Interviewer: The target is a globin domain-containing protein.

Target sequence: MSLTNNEKQLIKQSYTQITSATSNFAAIFYDCLFELAPLIRPMFVNERNVFEQHFNEIIATAVDKVNDFETIEESLLQLGRIHRNFGVNIGQFKVVKNALLLSIQYTLKQQCNEEIEQAWSHYYDCIAAVMIRGLETE

Starting binder: SLEEAYRIAALLAAFTAVLLALRLLDEARRRGDGGEESDRRAEAIAERSFEGYARKFRERYEELRREMQ

Co-folded model of the target and the binder:
Amino acid sequence: MSLTNNEKQLIKQSYTQITSATSNFAAIFYDCLFELAPLIRPMFVNERNVFEQHFNEIIATAVDKVNDFETIEESLLQLGRIHRNFGVNIGQFKVVKNALLLSIQYTLKQQCNEEIEQAWSHYYDCIAAVMIRGLETE
Amino acid sequence: SLEEAYRIAALLAAFTAVLLALRLLDEARRRGDGGEESDRRAEAIAERSFEGYARKFRERYEELRREMQ
């Protein structure tokens, strides 16, 4: 369950394309998320701007750490354990994944292809798998 | 469902907490203040941040649930 060198390269290259296409990728992500799951929108009243800023930083950090995934793995695992009591499960990870992939498609348009989508899907799945392991352990 | 919406919001708060922990760990390394105690402190701060956001989302969920009844 690790990324190939080609997948890592695709993530870094497509992220450069994303930041060239928009100054606020998180806004696109949250619009896609609300489109896929409209009941989420009222949860973020007064919180959206803060979470947009954080999401932009989360994506930048994930891209920065793509070659050093081991450096974030322990933090993902430990914070996964902390979140178990809030009912988060694999279904919520899937909704967020779909919003991420859709937002990449909307941002990149004709530049998006199957290889780019698969690279982001695989990286997200790696991150989610570690967090899900944390949800299941003490 | 509204409950699922709350859980998705909690997951996004969880990703935010991971970001905070990573930033605090990176800052500690830059100061030369690495180690097990520094790591535990960064994780505790991230946990409190998550709990704060999760509480706000739970309160919003309860408010919305009452309005829909």
């Amino acid at each position: 369950m690790s990324l190939t060198n080609n997948e890592k390269q695709l993530i870094k290259q497509s992220y450069t394309q994303i930041t060239s296409a928009t100054s606020n990728f998180a806004a696109i992500f949250y619009d896609c998320l609300f489109e896929l799951a409209p009941l989420i929108r009222p949860m973020f009243v007064n919180e959206r701007n803060v979470f947009e800023q954080h999401f932009n930083e989360i994506i930048a950090t994930a891209v920065d750490k793509v070659n050093d995934f081991e450096t974030i793995e322990e933090s993902l695992l430990q914070l996964g354990r902390i979140h178990r009591n809030f009912g988060v499960n694999i279904g919520q990870f899937k909704v967020v994944k779909n919003a991420l992939l859709l937002s990449i498609q909307y941002t990149l348009k004709q530049q998006c292809n199957e290889e780019i989508e698969q690279a982001w899907s695989h990286y997200y799945d790696c991150i989610a798998a570690v967090m899900i392991r944390g949800l299941e352990t003490e | 469902s509204l409950e699922e919406a709350y859980r998705i919001a909690a997951l996004l708060a969880a990703f935010t907490a991971v970001l905070l922990a990573l930033r605090l760990l990176d800052e500690a390394r830059r100061r030369g203040d690495g180690g097990e105690e520094s790591d535990r402190r960064a994780e505790a701060i991230a946990e409190r941040s998550f709990e704060g956001y999760a509480r706000k989302f739970r309160e919003r969920y309860e408010e919305l649930r009452r309005e829909m009844q």

Designer: Every structure and binding verdict here comes from computation, not measurement.

Interviewer: The first change is Leu2→Phe, where the binder's first helix rests against target Met43. Is it neutral for predicted binding?

Designer: No, it's detrimental, so leucine stays. The ring meets target Leu39 instead of Met43, apparently a poor exchange.

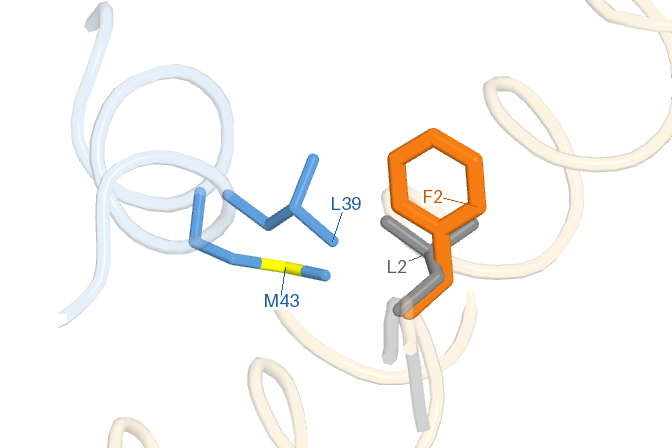
Leu2→Phe, with the old side chain gray, the new one orange, and target Leu39 and Met43 blue. These views use one predicted model apiece and draw its polar contacts as dashes; the description keeps to bonds found in a majority of the models.

Interviewer: Binder Leu25, in the same helix, only grazes target Ser75. Up, down, or flat: predicted binding after Leu25→Lys?

Designer: Up, by a lot, making this the best design so far. Lysine hydrogen-bonds to Ser75, while binder Leu12 gains target Val96 and binder Ala17 gains target Leu79. A polar side chain probably suits this spot beside a hydroxyl better than a greasy one.

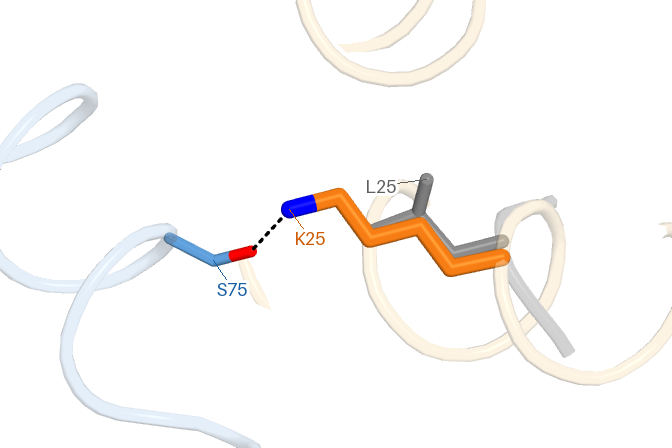
Leu25→Lys beside target Ser75.

Interviewer: In the first helix, Glu4 hydrogen-bonds to target Gln92, and Ala10 skims target His83, Phe86 and Val88. Does modelled binding survive Glu4→Phe + Ala10→Leu intact?

Designer: Yes, and it improves, so both carry forward. Phe4 lies against target Gly91, Gln92 and Val95, and Leu10 against target Phe86. Added hydrophobic packing probably helps, though this step can't apportion the credit.

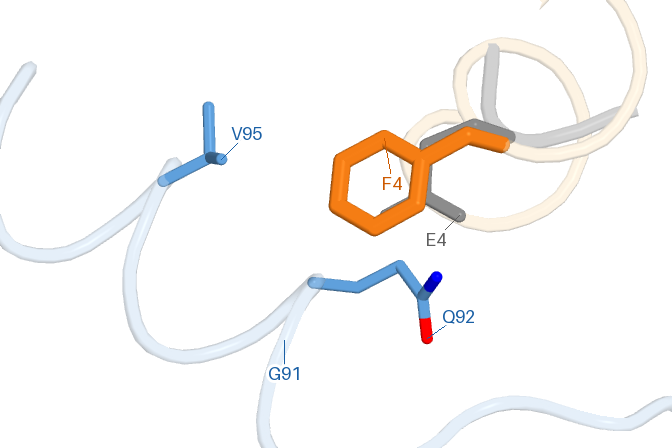
Glu4→Phe with target Gly91, Gln92 and Val95.

Interviewer: Phe57, in the binder's second helix, nestles among target Met43, Phe44 and Phe51. Phe57→Tyr: keep or toss?

Designer: Toss; predicted binding worsens. Tyrosine retains only Phe44, and binder Leu12, Ala13 and Tyr53 also lose Phe51. The hydroxyl likely fits badly in this nonpolar cluster.

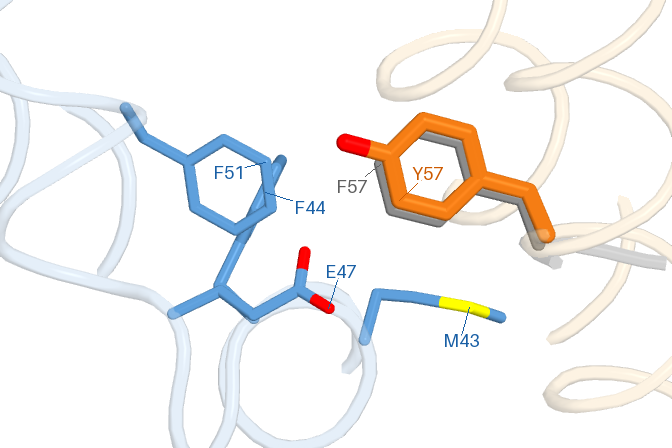
Phe57→Tyr among target Met43, Phe44 and Phe51.

Interviewer: Second-helix Glu43 hydrogen-bonds to target Ser75 and touches target Gln78. Your verdict on Glu43→Arg: a help, a hindrance, or neither?

Designer: Neither, the prediction says, so glutamate stays. Arginine keeps Gln78 but drops the hydrogen bond, which seems dispensable.

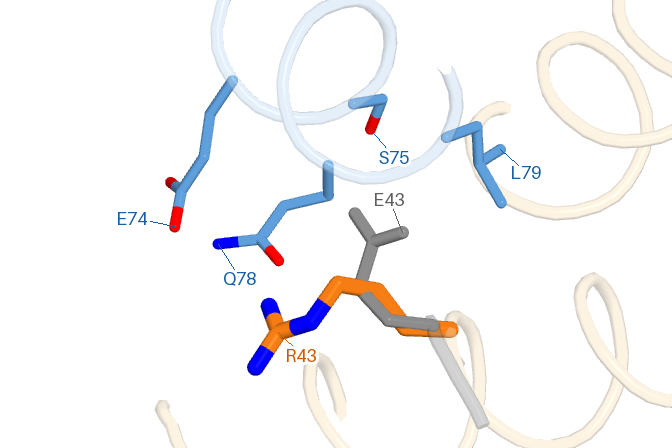
Glu43→Arg near target Ser75 and Gln78.

Interviewer: First-helix Leu19 contacts target His54, Glu57, Ile58 and Thr61. Is Leu19→Phe neutral as far as binding goes?

Designer: No, it's predicted to be beneficial, and it joins the best design so far. The ring sits against target Ile58, Thr61 and Ala62, and binder Phe15 gains target Tyr124. The larger hydrophobic side chain may fill this space more completely.

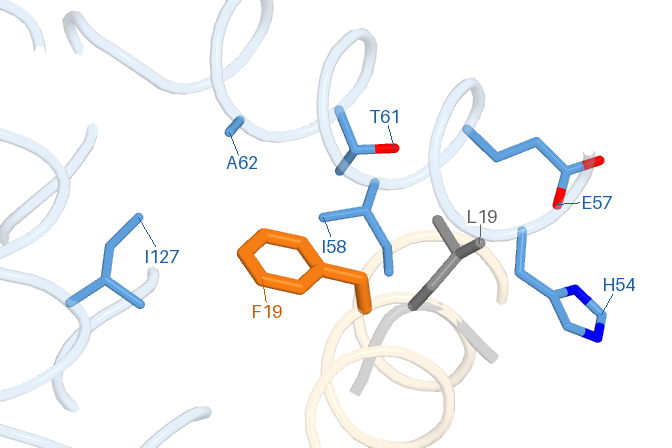
Leu19→Phe with target His54, Glu57, Ile58, Thr61 and Ala62.

Interviewer: First-helix Ile8 touches target Ile40, Gln92 and Val95, while second-helix Lys56 hardly reaches target Glu47. Up, down, or flat after Ile8→Val + Lys56→Met?

Designer: Predicted binding is flat, and neither is kept. Valine holds the same partners, methionine leans on Glu47, and binder Arg60 forms a salt bridge with that glutamate. Binder Leu12 loses target Phe51, so gains and losses may cancel.

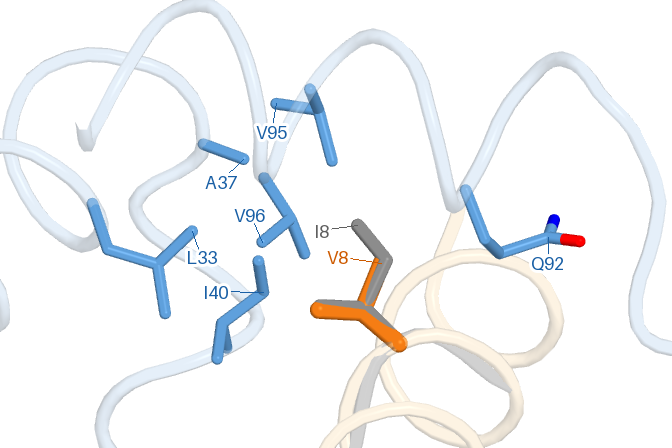
Ile8→Val among target Ile40, Gln92 and Val95.

Interviewer: Second-helix Arg60 touches target Met43 and hydrogen-bonds to the backbone of target Pro42. Does binding survive Arg60→Ser intact?

Designer: Yes, intact in the prediction, though without a gain arginine stays. Serine still touches Met43 but loses the hydrogen bond, suggesting that bond contributes little.

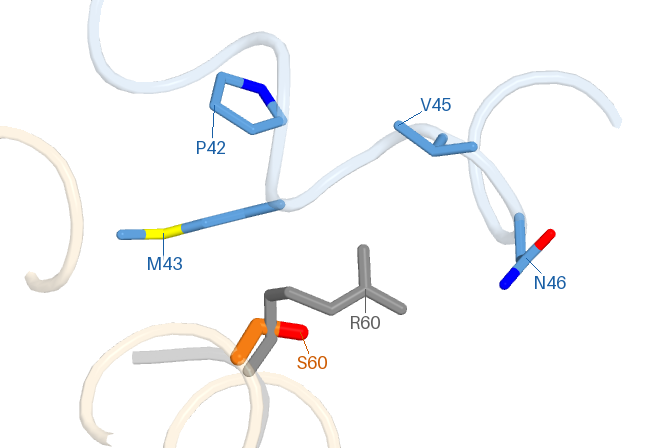
Arg60→Ser beside target Pro42 and Met43.

Interviewer: First-helix Arg23 lies against target Glu57 and Thr61, forming a salt bridge with the glutamate. Arg23→Gln: keep or toss, binding-wise?

Designer: Either. Computed binding is about the same, and arginine remains. Glutamine hydrogen-bonds to Thr61, which may compensate for the missing salt bridge.

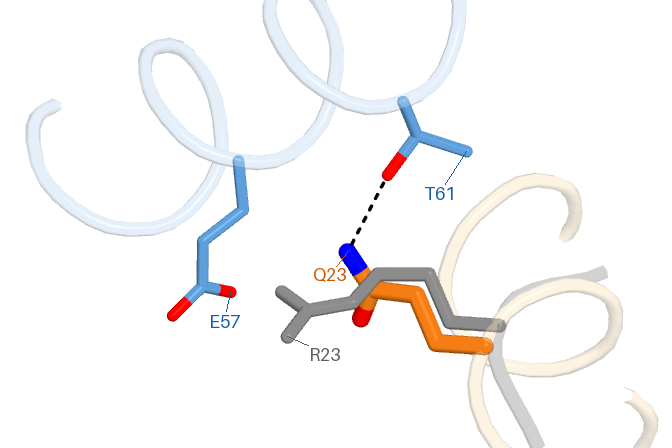
Arg23→Gln with target Glu57 and Thr61.

Interviewer: The binder's own Glu47, in its second helix, just brushes target Ile82. Is Glu47→Pro a help, a hindrance, or neither?

Designer: A hindrance to predicted binding, so it's dropped. Proline packs against Ile82, so the contacts don't explain the loss. It lacks the backbone amide hydrogen that helices use for bonding, and may distort this one.

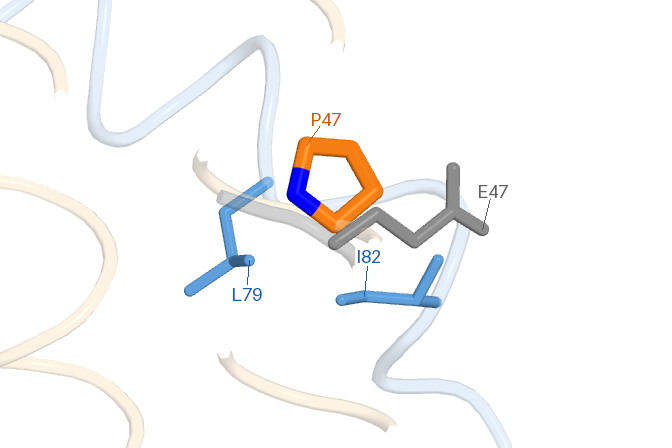
Glu47→Pro near target Leu79 and Ile82.

Interviewer: First-helix Thr16 rests on target His54. Is Thr16→Val a neutral change?

Designer: Yes, neutral as modelled, and threonine stays. Valine keeps His54 and adds target Phe51, which binder Ala13 loses. The similar shape probably makes it an even trade.

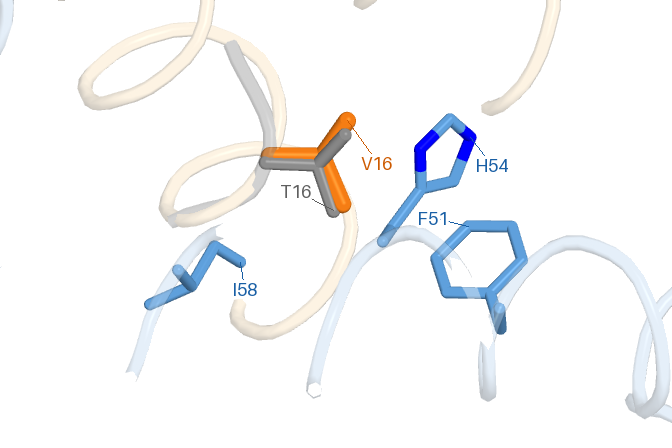
Thr16→Val beside target Phe51 and His54.

Interviewer: Binder Phe4 covers target Gly91, Gln92 and Val95, with Thr16 still on target His54. Up, down, or flat: binding after Phe4→Glu + Thr16→Val?

Designer: Flat, by prediction, so the pair isn't adopted. Glutamate scarcely reaches Gln92, and valine again meets target Phe51 and His54. Since valine alone is neutral, Phe4 looks dispensable. That hints that binder Leu10 drove the earlier gain, though it hasn't been changed alone.

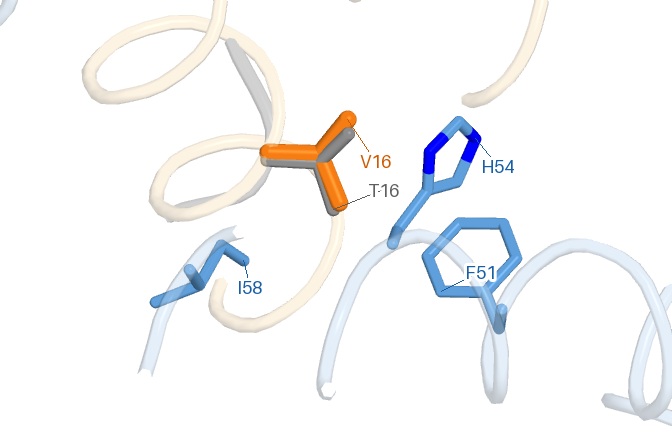
Thr16→Val with target Phe51, His54 and Ile58.

Interviewer: In the best design so far, Lys25 now only grazes target Ser75. Does predicted binding survive Lys25→Glu intact?

Designer: Yes, intact, with lysine retained. Glutamate hydrogen-bonds to Ser75. Opposite charges fare alike, so the advantage over leucine probably comes from polarity rather than positive charge.

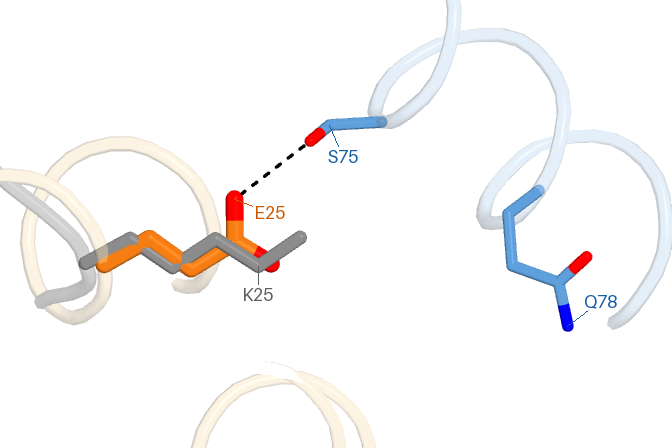
Lys25→Glu near target Ser75 and Gln78.

Interviewer: First-helix Tyr6 touches target Met43, and Arg23 contacts target Thr61 and pairs with target Glu57. Tyr6→Gln + Arg23→Leu: keep or toss?

Designer: Toss; modelled binding worsens. Gln6 keeps Met43, but binder Ala9 loses it, and Leu23 makes little contact with Glu57 or Thr61. Leucine can't offer a replacement hydrogen bond as glutamine does at 23, though either change could be responsible.

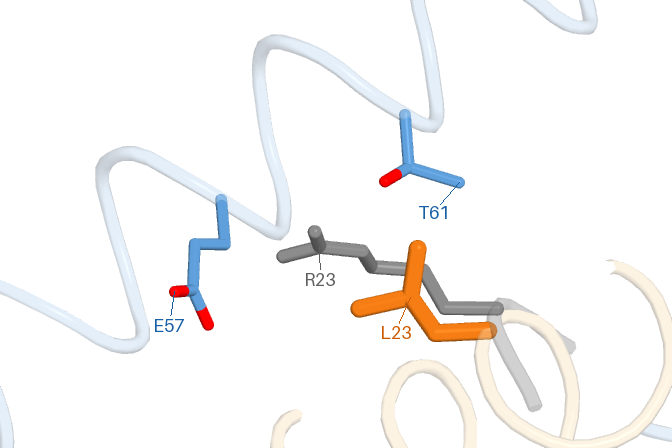
Arg23→Leu beside target Glu57 and Thr61.

Interviewer: First-helix Leu11 meets target Val88, Gln92 and Phe93, and second-helix Phe50 meets target Ile82 and Phe86. What's your verdict on Leu11→Phe + Phe50→Tyr: help, hindrance, or neither?

Designer: A predicted hindrance, so both are discarded. Phe11 trades Gln92 for target Val96, and Tyr50 trades Ile82 for target His83. Binder Phe15 shifts from target Phe93 and Tyr124 to Ile127. Crowding is plausible, but I can't pin it on one change.

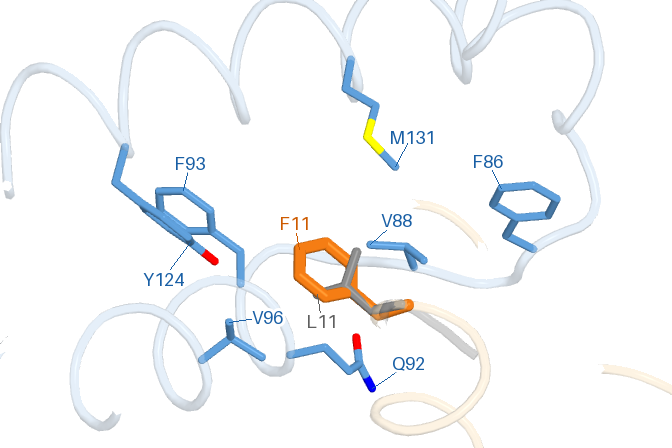
Leu11→Phe among target Val88, Gln92, Phe93 and Val96.

Interviewer: First-helix Asp26 forms a salt bridge with target Lys65 but sits near the like-charged target Asp64. Is Asp26→Glu neutral for binding?

Designer: Yes, it's computed to be neutral, and aspartate stays. Glutamate keeps the bridge and avoids Asp64, suggesting that repulsion costs little.

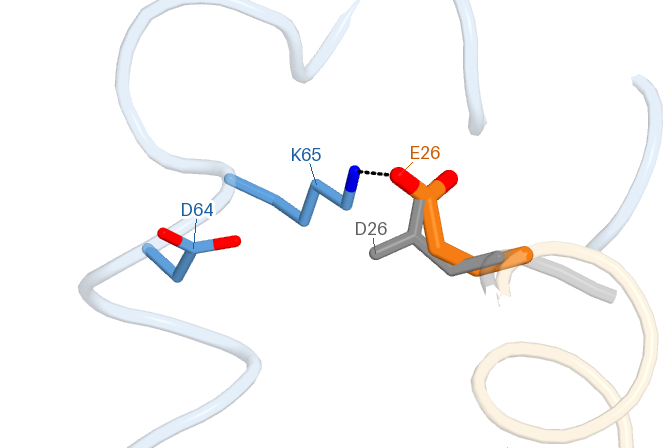
Asp26→Glu with target Asp64 and Lys65.

Interviewer: Binder Ala9 and Phe57, one on each helix, both touch target Met43 and Phe44, and Phe57 also reaches target Phe51. Up, down, or flat after Ala9→Gly + Phe57→Ile?

Designer: Predicted binding goes down, so neither is kept. Glycine only skims target Ile40 and Phe44, isoleucine holds just Met43, and binder Leu12 loses Phe51. The smaller residues probably underfill the patch, and glycine may loosen the helix, but their effects aren't separated.

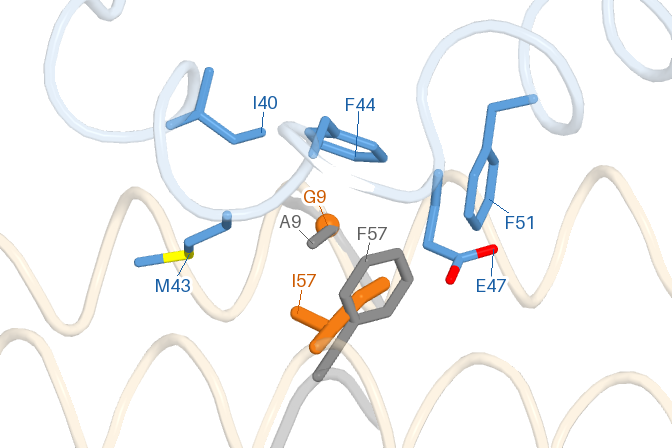
Ala9→Gly + Phe57→Ile with target Ile40, Met43, Phe44 and Phe51.

Interviewer: First-helix Leu12 is surrounded by target Phe29, Tyr30, Phe44, Phe51 and Val96. Does binding survive Leu12→Ile intact?

Designer: Yes, it's expected to hold, and leucine stays. Isoleucine keeps only Phe44 and Phe51, while binder Lys56 gains a salt bridge with target Glu47. That might offset the lost packing, though the contacts don't settle it.

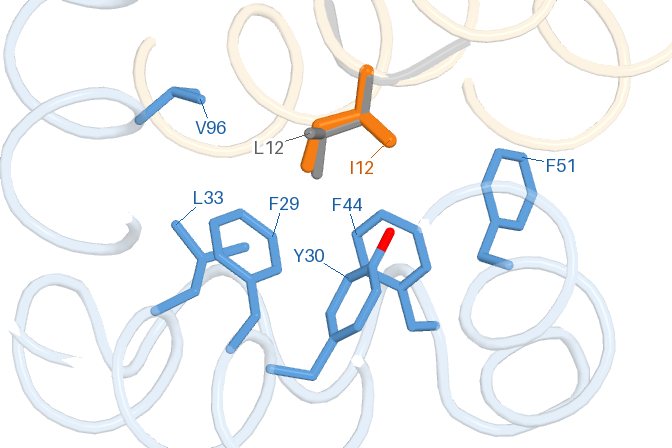
Leu12→Ile among target Phe29, Tyr30, Phe44, Phe51 and Val96.

Interviewer: Which design comes out best overall?

Designer: The one carrying Glu4→Phe + Ala10→Leu + Leu19→Phe + Leu25→Lys. Its predicted binding is far better than the start's, and its interface is modelled with confidence.

Final sequence: SLEFAYRIALLLAAFTAVFLALRLKDEARRRGDGGEESDRRAEAIAERSFEGYARKFRERYEELRREMQ

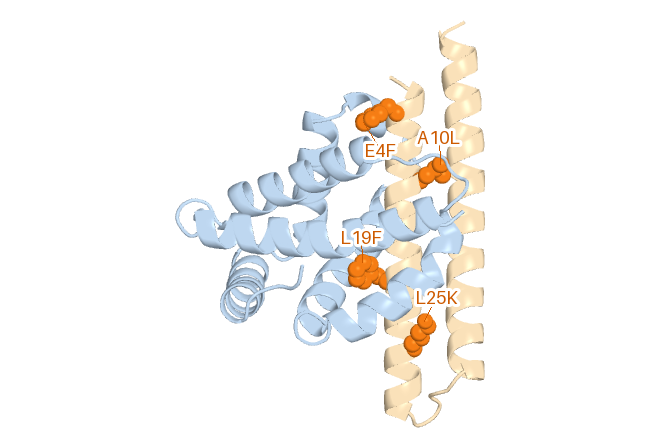
The final complex, with the target pale blue, the binder pale orange, and side chains that differ from the start as orange spheres.

Interviewer: So what does this target want from a binder?

Designer: The predictions favor a long hydrophobic face on the binder's first helix, running through Ile8, Ala9, Leu11, Leu12 and Phe15, probably helped by Leu10. At 19, they prefer phenylalanine to leucine against target Ile58, Thr61 and Ala62. The second helix adds Phe50 against target Ile82 and Phe86, and Phe57 against target Met43, Phe44 and Phe51.

Toward the end of the first helix, they favor polar side chains: either charge at 25, beside target Ser75, and arginine or glutamine at 23. Similar side chains are tolerated at binder positions 8, 12, 16 and 26, and the hydrogen bonds from 43 and 60 appear optional.

They argue against phenylalanine at binder position 2, tyrosine at 57 and proline at 47. They also disfavor enlarging 11 and 50 together, shrinking 9 and 57 together, and pairing glutamine at 6 with leucine at 23.